# Shaping a nanobody against a Pseudomonas DUF4440 protein

Our starting design is a nanobody (VHH) with no reliably predicted position on its target, a DUF4440 domain-containing protein from Pseudomonas. Structures and outcomes alike come from computation, not experiment.

Target sequence: MDHLTQAMLHKDIAQLQALTADNLTYGHSSGKIQNKQEFIADIETGRSGFKTLEMQKQTIIMNGDTALVRNHFSAQAVNSGVEVPTEIENFQVWQKQKGKWLLIGRQAYKF

Starting nanobody: QVQLQESGGGLVQPGGSLRLSCAASGTTFSGNAMGWYRQAPGKERELVASIFLGTMKWYAESVEGRFTISRDNVKNTLYLQMNSLKPEDTAMYYCRDWDTDSWGQGTQVTVSS

A model of the two together, with the target as the first chain:
Amino acid sequence: MDHLTQAMLHKDIAQLQALTADNLTYGHSSGKIQNKQEFIADIETGRSGFKTLEMQKQTIIMNGDTALVRNHFSAQAVNSGVEVPTEIENFQVWQKQKGKWLLIGRQAYKF
Amino acid sequence: QVQLQESGGGLVQPGGSLRLSCAASGTTFSGNAMGWYRQAPGKERELVASIFLGTMKWYAESVEGRFTISRDNVKNTLYLQMNSLKPEDTAMYYCRDWDTDSWGQGTQVTVSS
Repeated sequence: MDHLTQAMLHKDIAQLQALTADNLTYGHSSGKIQNKQEFIADIETGRSGFKTLEMQKQTIIMNGDTALVRNHFSAQAVNSGVEVPTEIENFQVWQKQKGKWLLIGRQAYKF
Repeated sequence: QVQLQESGGGLVQPGGSLRLSCAASGTTFSGNAMGWYRQAPGKERELVASIFLGTMKWYAESVEGRFTISRDNVKNTLYLQMNSLKPEDTAMYYCRDWDTDSWGQGTQVTVSS
């Protein structure tokens, strides 16, 4: 339902560009860290994709121009055409820049 | 600038319900980061609920399961549905917009028999 989830699910590249900061770091549970261009390119080319995607049990802390979001990332991922059930923890940092909230960092992790 | 106007407060018996509204007006209102604070007499103002990007919700432990935050994008209005009210919920309730760093003037909620 949120704009980031919708943009990732539907491969809305323009929306992904608009929601992410130029200095984004996007960390995966594997330890791989992508910049903005790498993150968006993976979605655009289909190296990363989703048949379903839901953010569950969301919590958010607001502190001035910063928002800290924690949730459970539940998905049926489609990575280069291969469906992969994905259940991971997700931490996001958002920052208000020139009146817009942009994702500046995301880290996935598993227990 | 954004102006925030709360309404819907009042006197209610324990176990009752109230729905608070926060109407937003102004040329810069976006409403992407909003919340409700409350302040009881002699206490510090505390955050009780927030909503970010329309769907990312948070609640203080003391109100979780009883209060629901929501936003009507057409009316530019933030709501707080308060159910199963307790005397300890008695406070002045304030609307907060982090987008513009704005506060409303508050609406009083009093829960007593």

Numbering is sequential along each chain, not by an antibody scheme. Every edit is to the binder, and each trial is compared with the parent, the best design so far.

## Trial 1

Is N32Q/F52Y likely to make the binder stickier toward the target?

Result: No, likely less sticky. Glutamine lengthens an amide side chain in CDR1, and tyrosine adds a hydroxyl to a CDR2 ring. Neither design docks convincingly, so contacts cannot explain the drop. The parent stays.

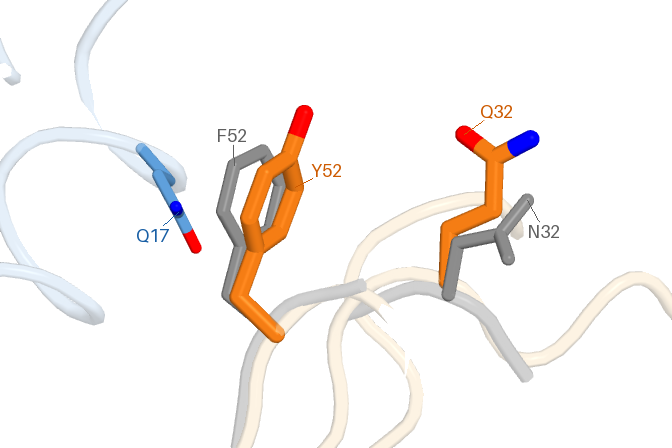
N32Q/F52Y near target Q17, with the old binder laid onto the new pose, old side chains gray, new ones orange and target residues blue. Throughout, dashed lines are the polar contacts of just the one model drawn; some don't hold up in repeat predictions, and the text doesn't count them.

## Trial 2

Does the T55N/D99T variant hold on to the target more tightly?

Result: Seemingly yes, and a credible modelled pose emerges. In CDR2, N55 brushes target M1, D2 and Q58. In CDR3, T99 makes a backbone hydrogen bond to target K96, rests against G99 and hydrogen-bonds to W101. We cannot credit either edit alone, and both carry forward.

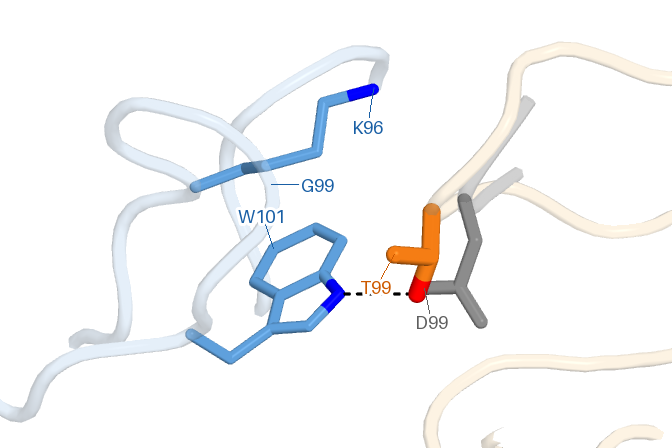
D99T beside target K96, G99 and W101.

## Trial 3

How is the thermodynamic favourability of binding affected by L53N/M56W?

Result: It is predicted to fall sharply, and the pose becomes uncertain. In the parent's CDR2, L53 lies against target W94 and shares a backbone hydrogen bond with H3, while M56 touches target D2, Q58, I60 and V69. Changing polarity and bulk together may unsettle this patch. We keep the parent.

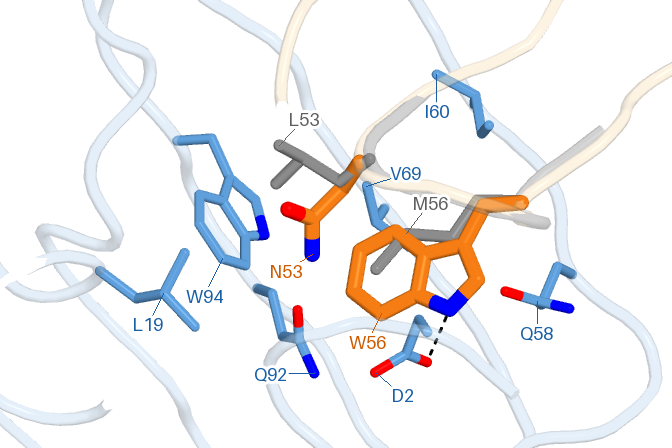
L53N/M56W among target D2, Q58, I60, V69 and W94.

## Trial 4

Is S50L/L53F/M56G likely to make the binder stickier?

Result: No, likely far less sticky, with no dependable pose. These CDR2 edits enlarge S50, which only grazes target I60, put a ring in place of the leucine against target W94, and remove M56's side chain. Crowding or lost packing could be responsible. None is kept.

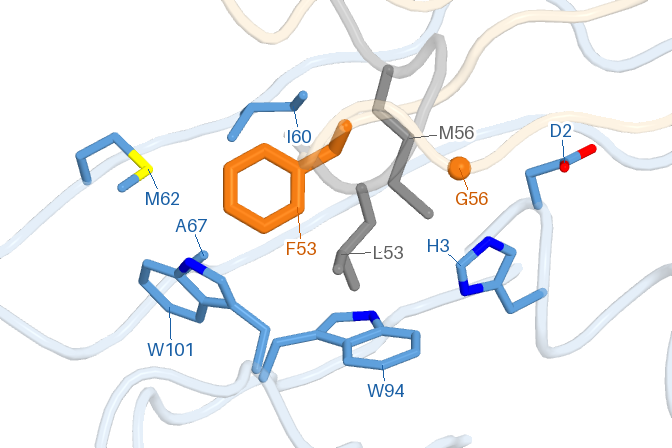
L53F and M56G with target D2, H3, I60 and W94.

## Trial 5

Does the M56W/W58F variant grip the target more tightly?

Result: Seemingly not; its predicted grip loosens greatly. The edits enlarge binder position 56 and shrink the CDR2 ring that lies on target T59 and I60. The variant has no trustworthy placement, so the cause stays unclear and the parent remains.

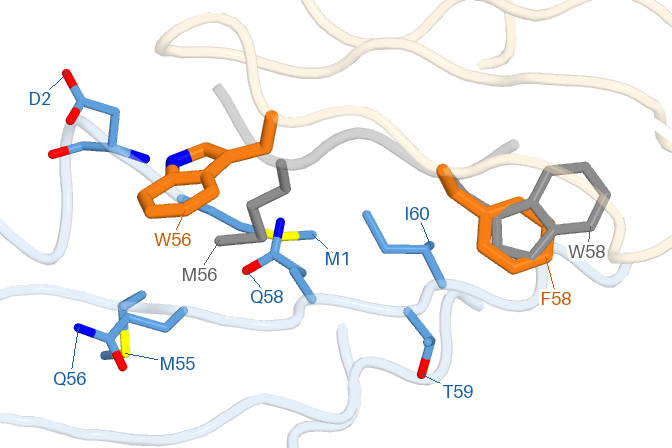
M56W/W58F near target D2, M55, Q58, T59 and I60.

## Trial 6

How does F52W/T99D affect the favourability of binding?

Result: It goes down steeply in the prediction, and the pose is lost. Binder F52 occupies a hydrophobic patch formed by target I60, M62, A67, V69, W94 and W101, where tryptophan may be too large. Restoring aspartate at binder position 99 could also contribute. Both edits are dropped.

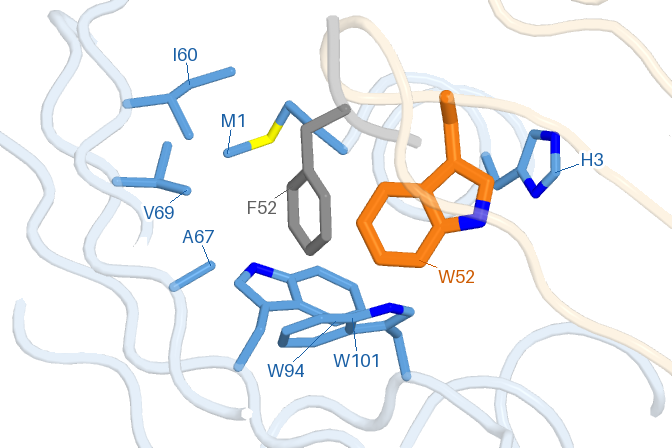
F52W among target I60, A67, V69, W94 and W101.

## Trial 7

Is T99I likely to make the binder stickier?

Result: No, likely less sticky. Isoleucine packs against target W101 but gives up threonine's hydrogen bonds to K96 and W101, along with its contact with G99. This suggests that the site prefers a polar side chain. T99 stays.

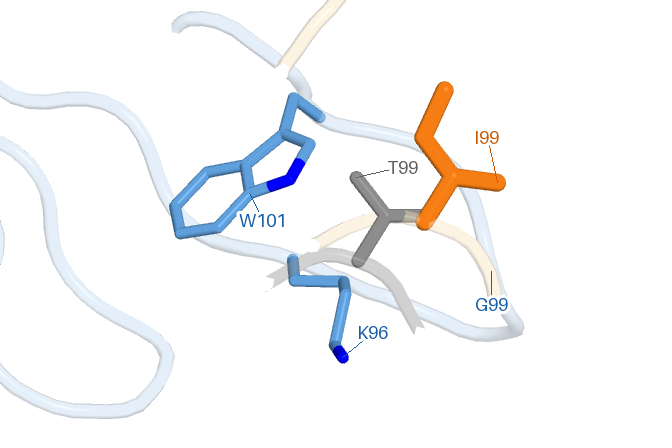
T99I beside target K96, G99 and W101.

## Trial 8

Does the A33W/W58Y variant hold the target more tightly?

Result: Seemingly not; its modelled grip is much looser, with no settled pose. A33 in CDR1 sits against target W101, perhaps leaving no room for tryptophan. Tyrosine also changes the ring facing target T59 and I60, so the blame is uncertain. The parent stands.

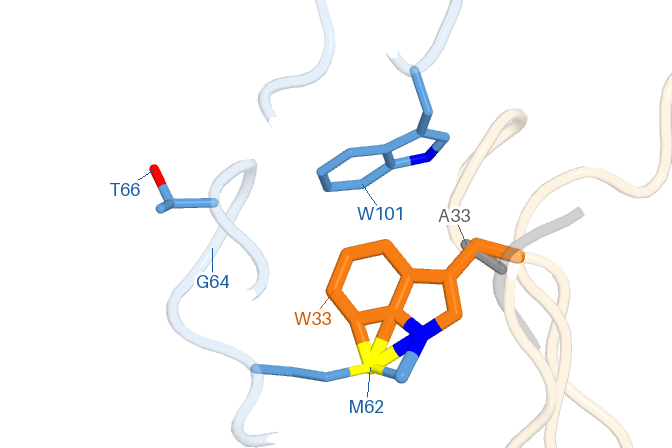
A33W near target M62, G64, T66 and W101.

## Trial 9

How is the favourability of binding affected by N32F/L53N?

Result: It is predicted to go up. Where binder N32 only skimmed target H3, F32 packs against H3, L19 and W101, a largely nonpolar surface suited to a ring. Binder N53 preserves leucine's contacts with target H3 and W94 and adds a hydrogen bond to D2. L53N also appeared in trial 3, so its company evidently matters. Both edits carry forward.

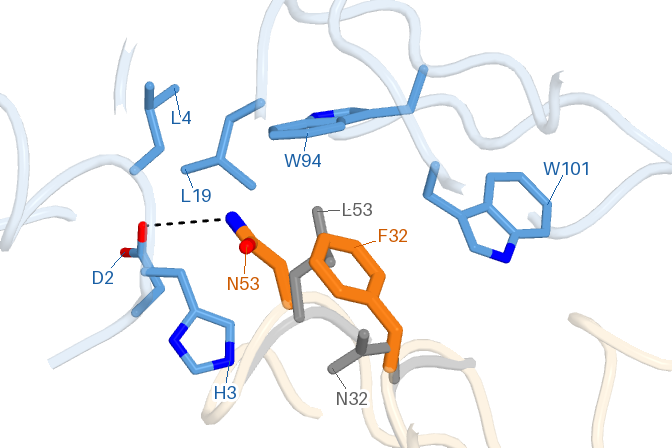
N32F/L53N with target D2, H3, L19, W94 and W101.

## Trial 10

Is M56W/W58F/T99D likely to make the binder stickier?

Result: Yes, likely far stickier. Binder W56 hydrogen-bonds to target D2 and extends its packing to M55, Q92 and W94, although both it and binder F52 lose touch with I60. F58 settles onto target T59 and I60, which W58 only brushed in this parent, and binder N55 now packs against D2. D99 keeps the hydrogen bonds to target K96 and W101 but leaves G99.

M56W/W58F fared badly in trial 5, so the pair's value seems to depend on F32, N53, D99 or some combination of them. All three edits join the parent.

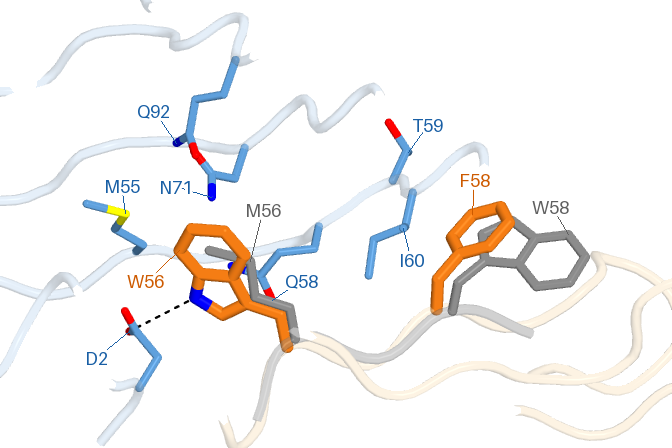
M56W/W58F with target D2, M55, Q58, T59, I60 and Q92.

## Trial 11

Does the F32Y/A33G variant hold on more tightly?

Result: Seemingly not; its predicted grip weakens greatly, and its placement becomes doubtful. The parent's F32 nestles against target H3, L19, W94 and W101, with A33 also on W101. Burying a hydroxyl or removing alanine's methyl could spoil that fit. Neither edit is kept.

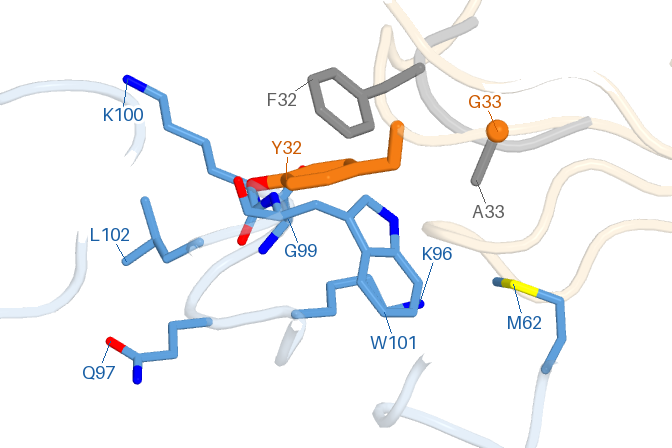
F32Y/A33G laid onto the earlier design's pose, near target M62, K96 and W101.

## Trial 12

How does K57F affect the favourability of binding?

Result: It goes down in the prediction. Lysine and phenylalanine at this CDR2 position both make only glancing contact with target Q58 and I60, so the contacts do not explain the loss. K57 stays.

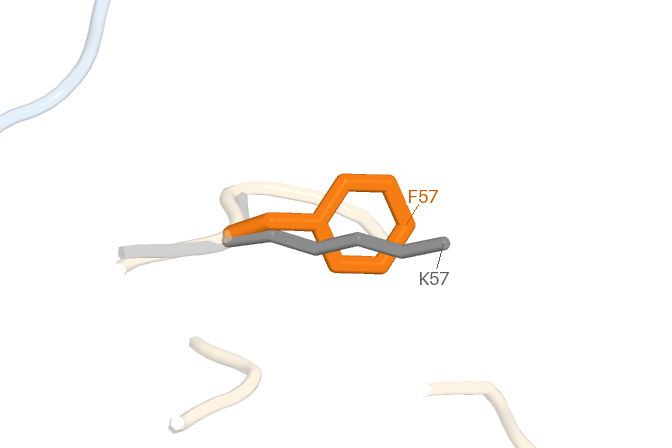
K57F, with no target residue close enough to be drawn.

## Trial 13

Is S50G likely to make the binder stickier?

Result: Yes, likely stickier. Serine grazed target I60, and glycine makes no lasting contact, but its neighbours respond. Binder F52 and W56 regain I60, while F58 trades target T59 for M62. Removing the side chain plausibly lets these rings close around I60. G50 carries forward.

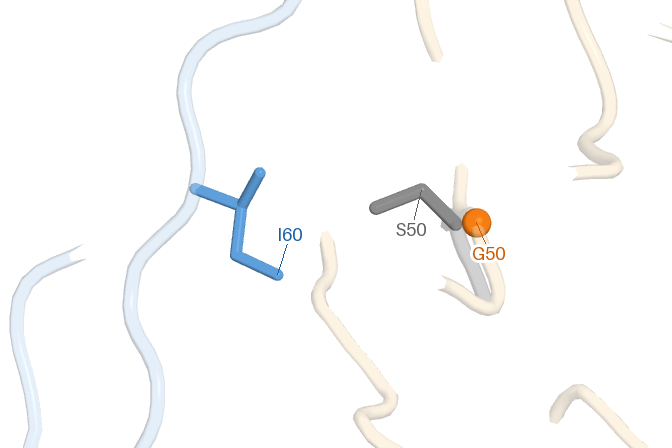
S50G near target I60.

## Trial 14

Does the F58R variant grip the target more tightly?

Result: Seemingly not; its computed grip loosens greatly. Arginine still touches target I60 and hydrogen-bonds to its backbone, but loses M62, while binder F52 and W56 come away from I60. The new bond apparently cannot repay the lost hydrophobic packing. F58 stays.

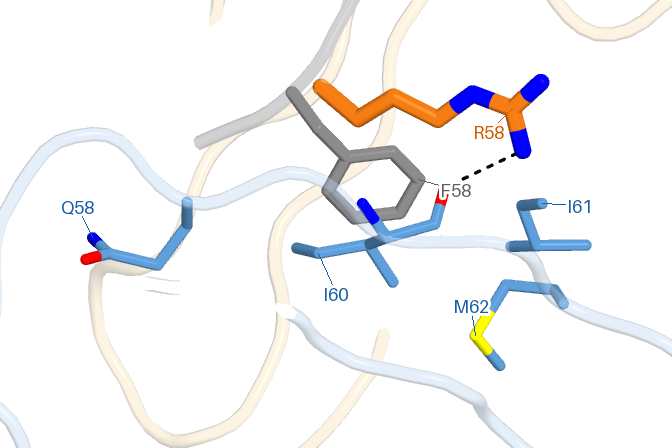
F58R beside target Q58, I60, I61 and M62.

## Trial 15

How is the favourability of binding affected by N55I/D101N?

Result: It is predicted to drop sharply. I55 still packs against target M1 and D2 but loses asparagine's hydrogen bond to the D2 backbone. In CDR3, N101 removes a like-charge pairing with target D65, yet reduces the salt bridge with K96 to a hydrogen bond.

Binder D99 gains a backbone bond to target K96, but N53 loses its backbone bond to H3, and binder W98 leaves target W101. The polar losses probably outweigh the gains, though we cannot separate the edits. The parent stays.

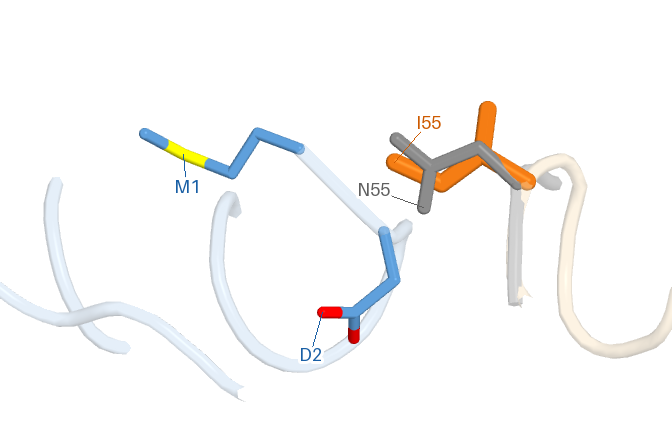
N55I beside target M1 and D2.

## Trial 16

Is F32M/F58M/D99S likely to make the binder stickier?

Result: No, likely less sticky. M32 retains target L19, W94 and W101 but loses H3. M58 keeps target I60 and M62, and S99 keeps the hydrogen bond to W101, yet binder F52 and W56 lose I60. Flexible methionines may brace the interface less well than rings do. None of the edits is kept.

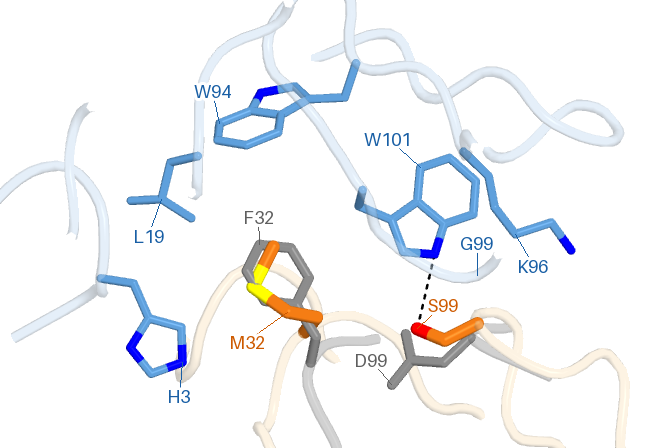
F32M and D99S with target H3, L19, W94, K96, G99 and W101.

## What this target wants

The best design comes from trial 13 and carries N32F/S50G/L53N/T55N/M56W/W58F, with position 99 back at aspartate. It has a confidently modelled interface and is predicted to bind far better than the start.

Final nanobody: QVQLQESGGGLVQPGGSLRLSCAASGTTFSGFAMGWYRQAPGKERELVAGIFNGNWKFYAESVEGRFTISRDNVKNTLYLQMNSLKPEDTAMYYCRDWDTDSWGQGTQVTVSS

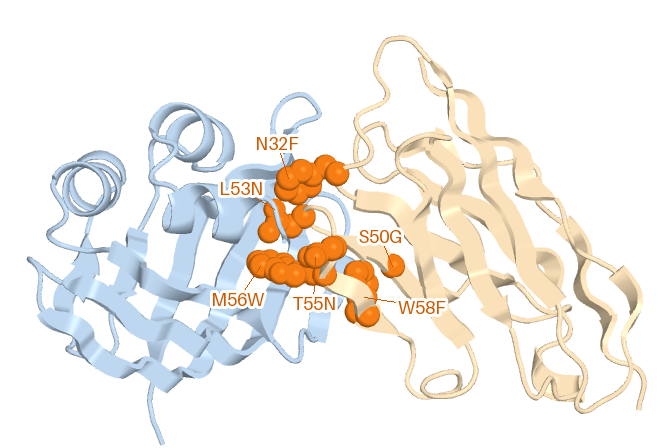
The whole final complex, with the target pale blue, the binder pale orange and side chains that differ from the start as orange spheres.

The predictions favor an aromatic core. Binder F52, W56 and F58 cover the target's strands around I60, M62, V69 and W94. F32 reaches the helical residues H3 and L19, while A33 and W98 join it against target W101. Small residues suit this core, with glycine at binder position 50 and probably alanine at 33.

Around the edges, the predictions favor polar partners. Binder N53, N55 and W56 hydrogen-bond to target D2, binder D99 hydrogen-bonds to target W101, and binder D101 forms a salt bridge with target K96.

Single edits argue against isoleucine at binder position 99, phenylalanine at 57 and arginine at 58. Combined edits cast less certain doubt on extra bulk at 33 or 52, replacing F32, and removing the polar contacts of N55 and D101. Context matters throughout, since an edit predicted to fare badly in one combination can belong to the best design in another.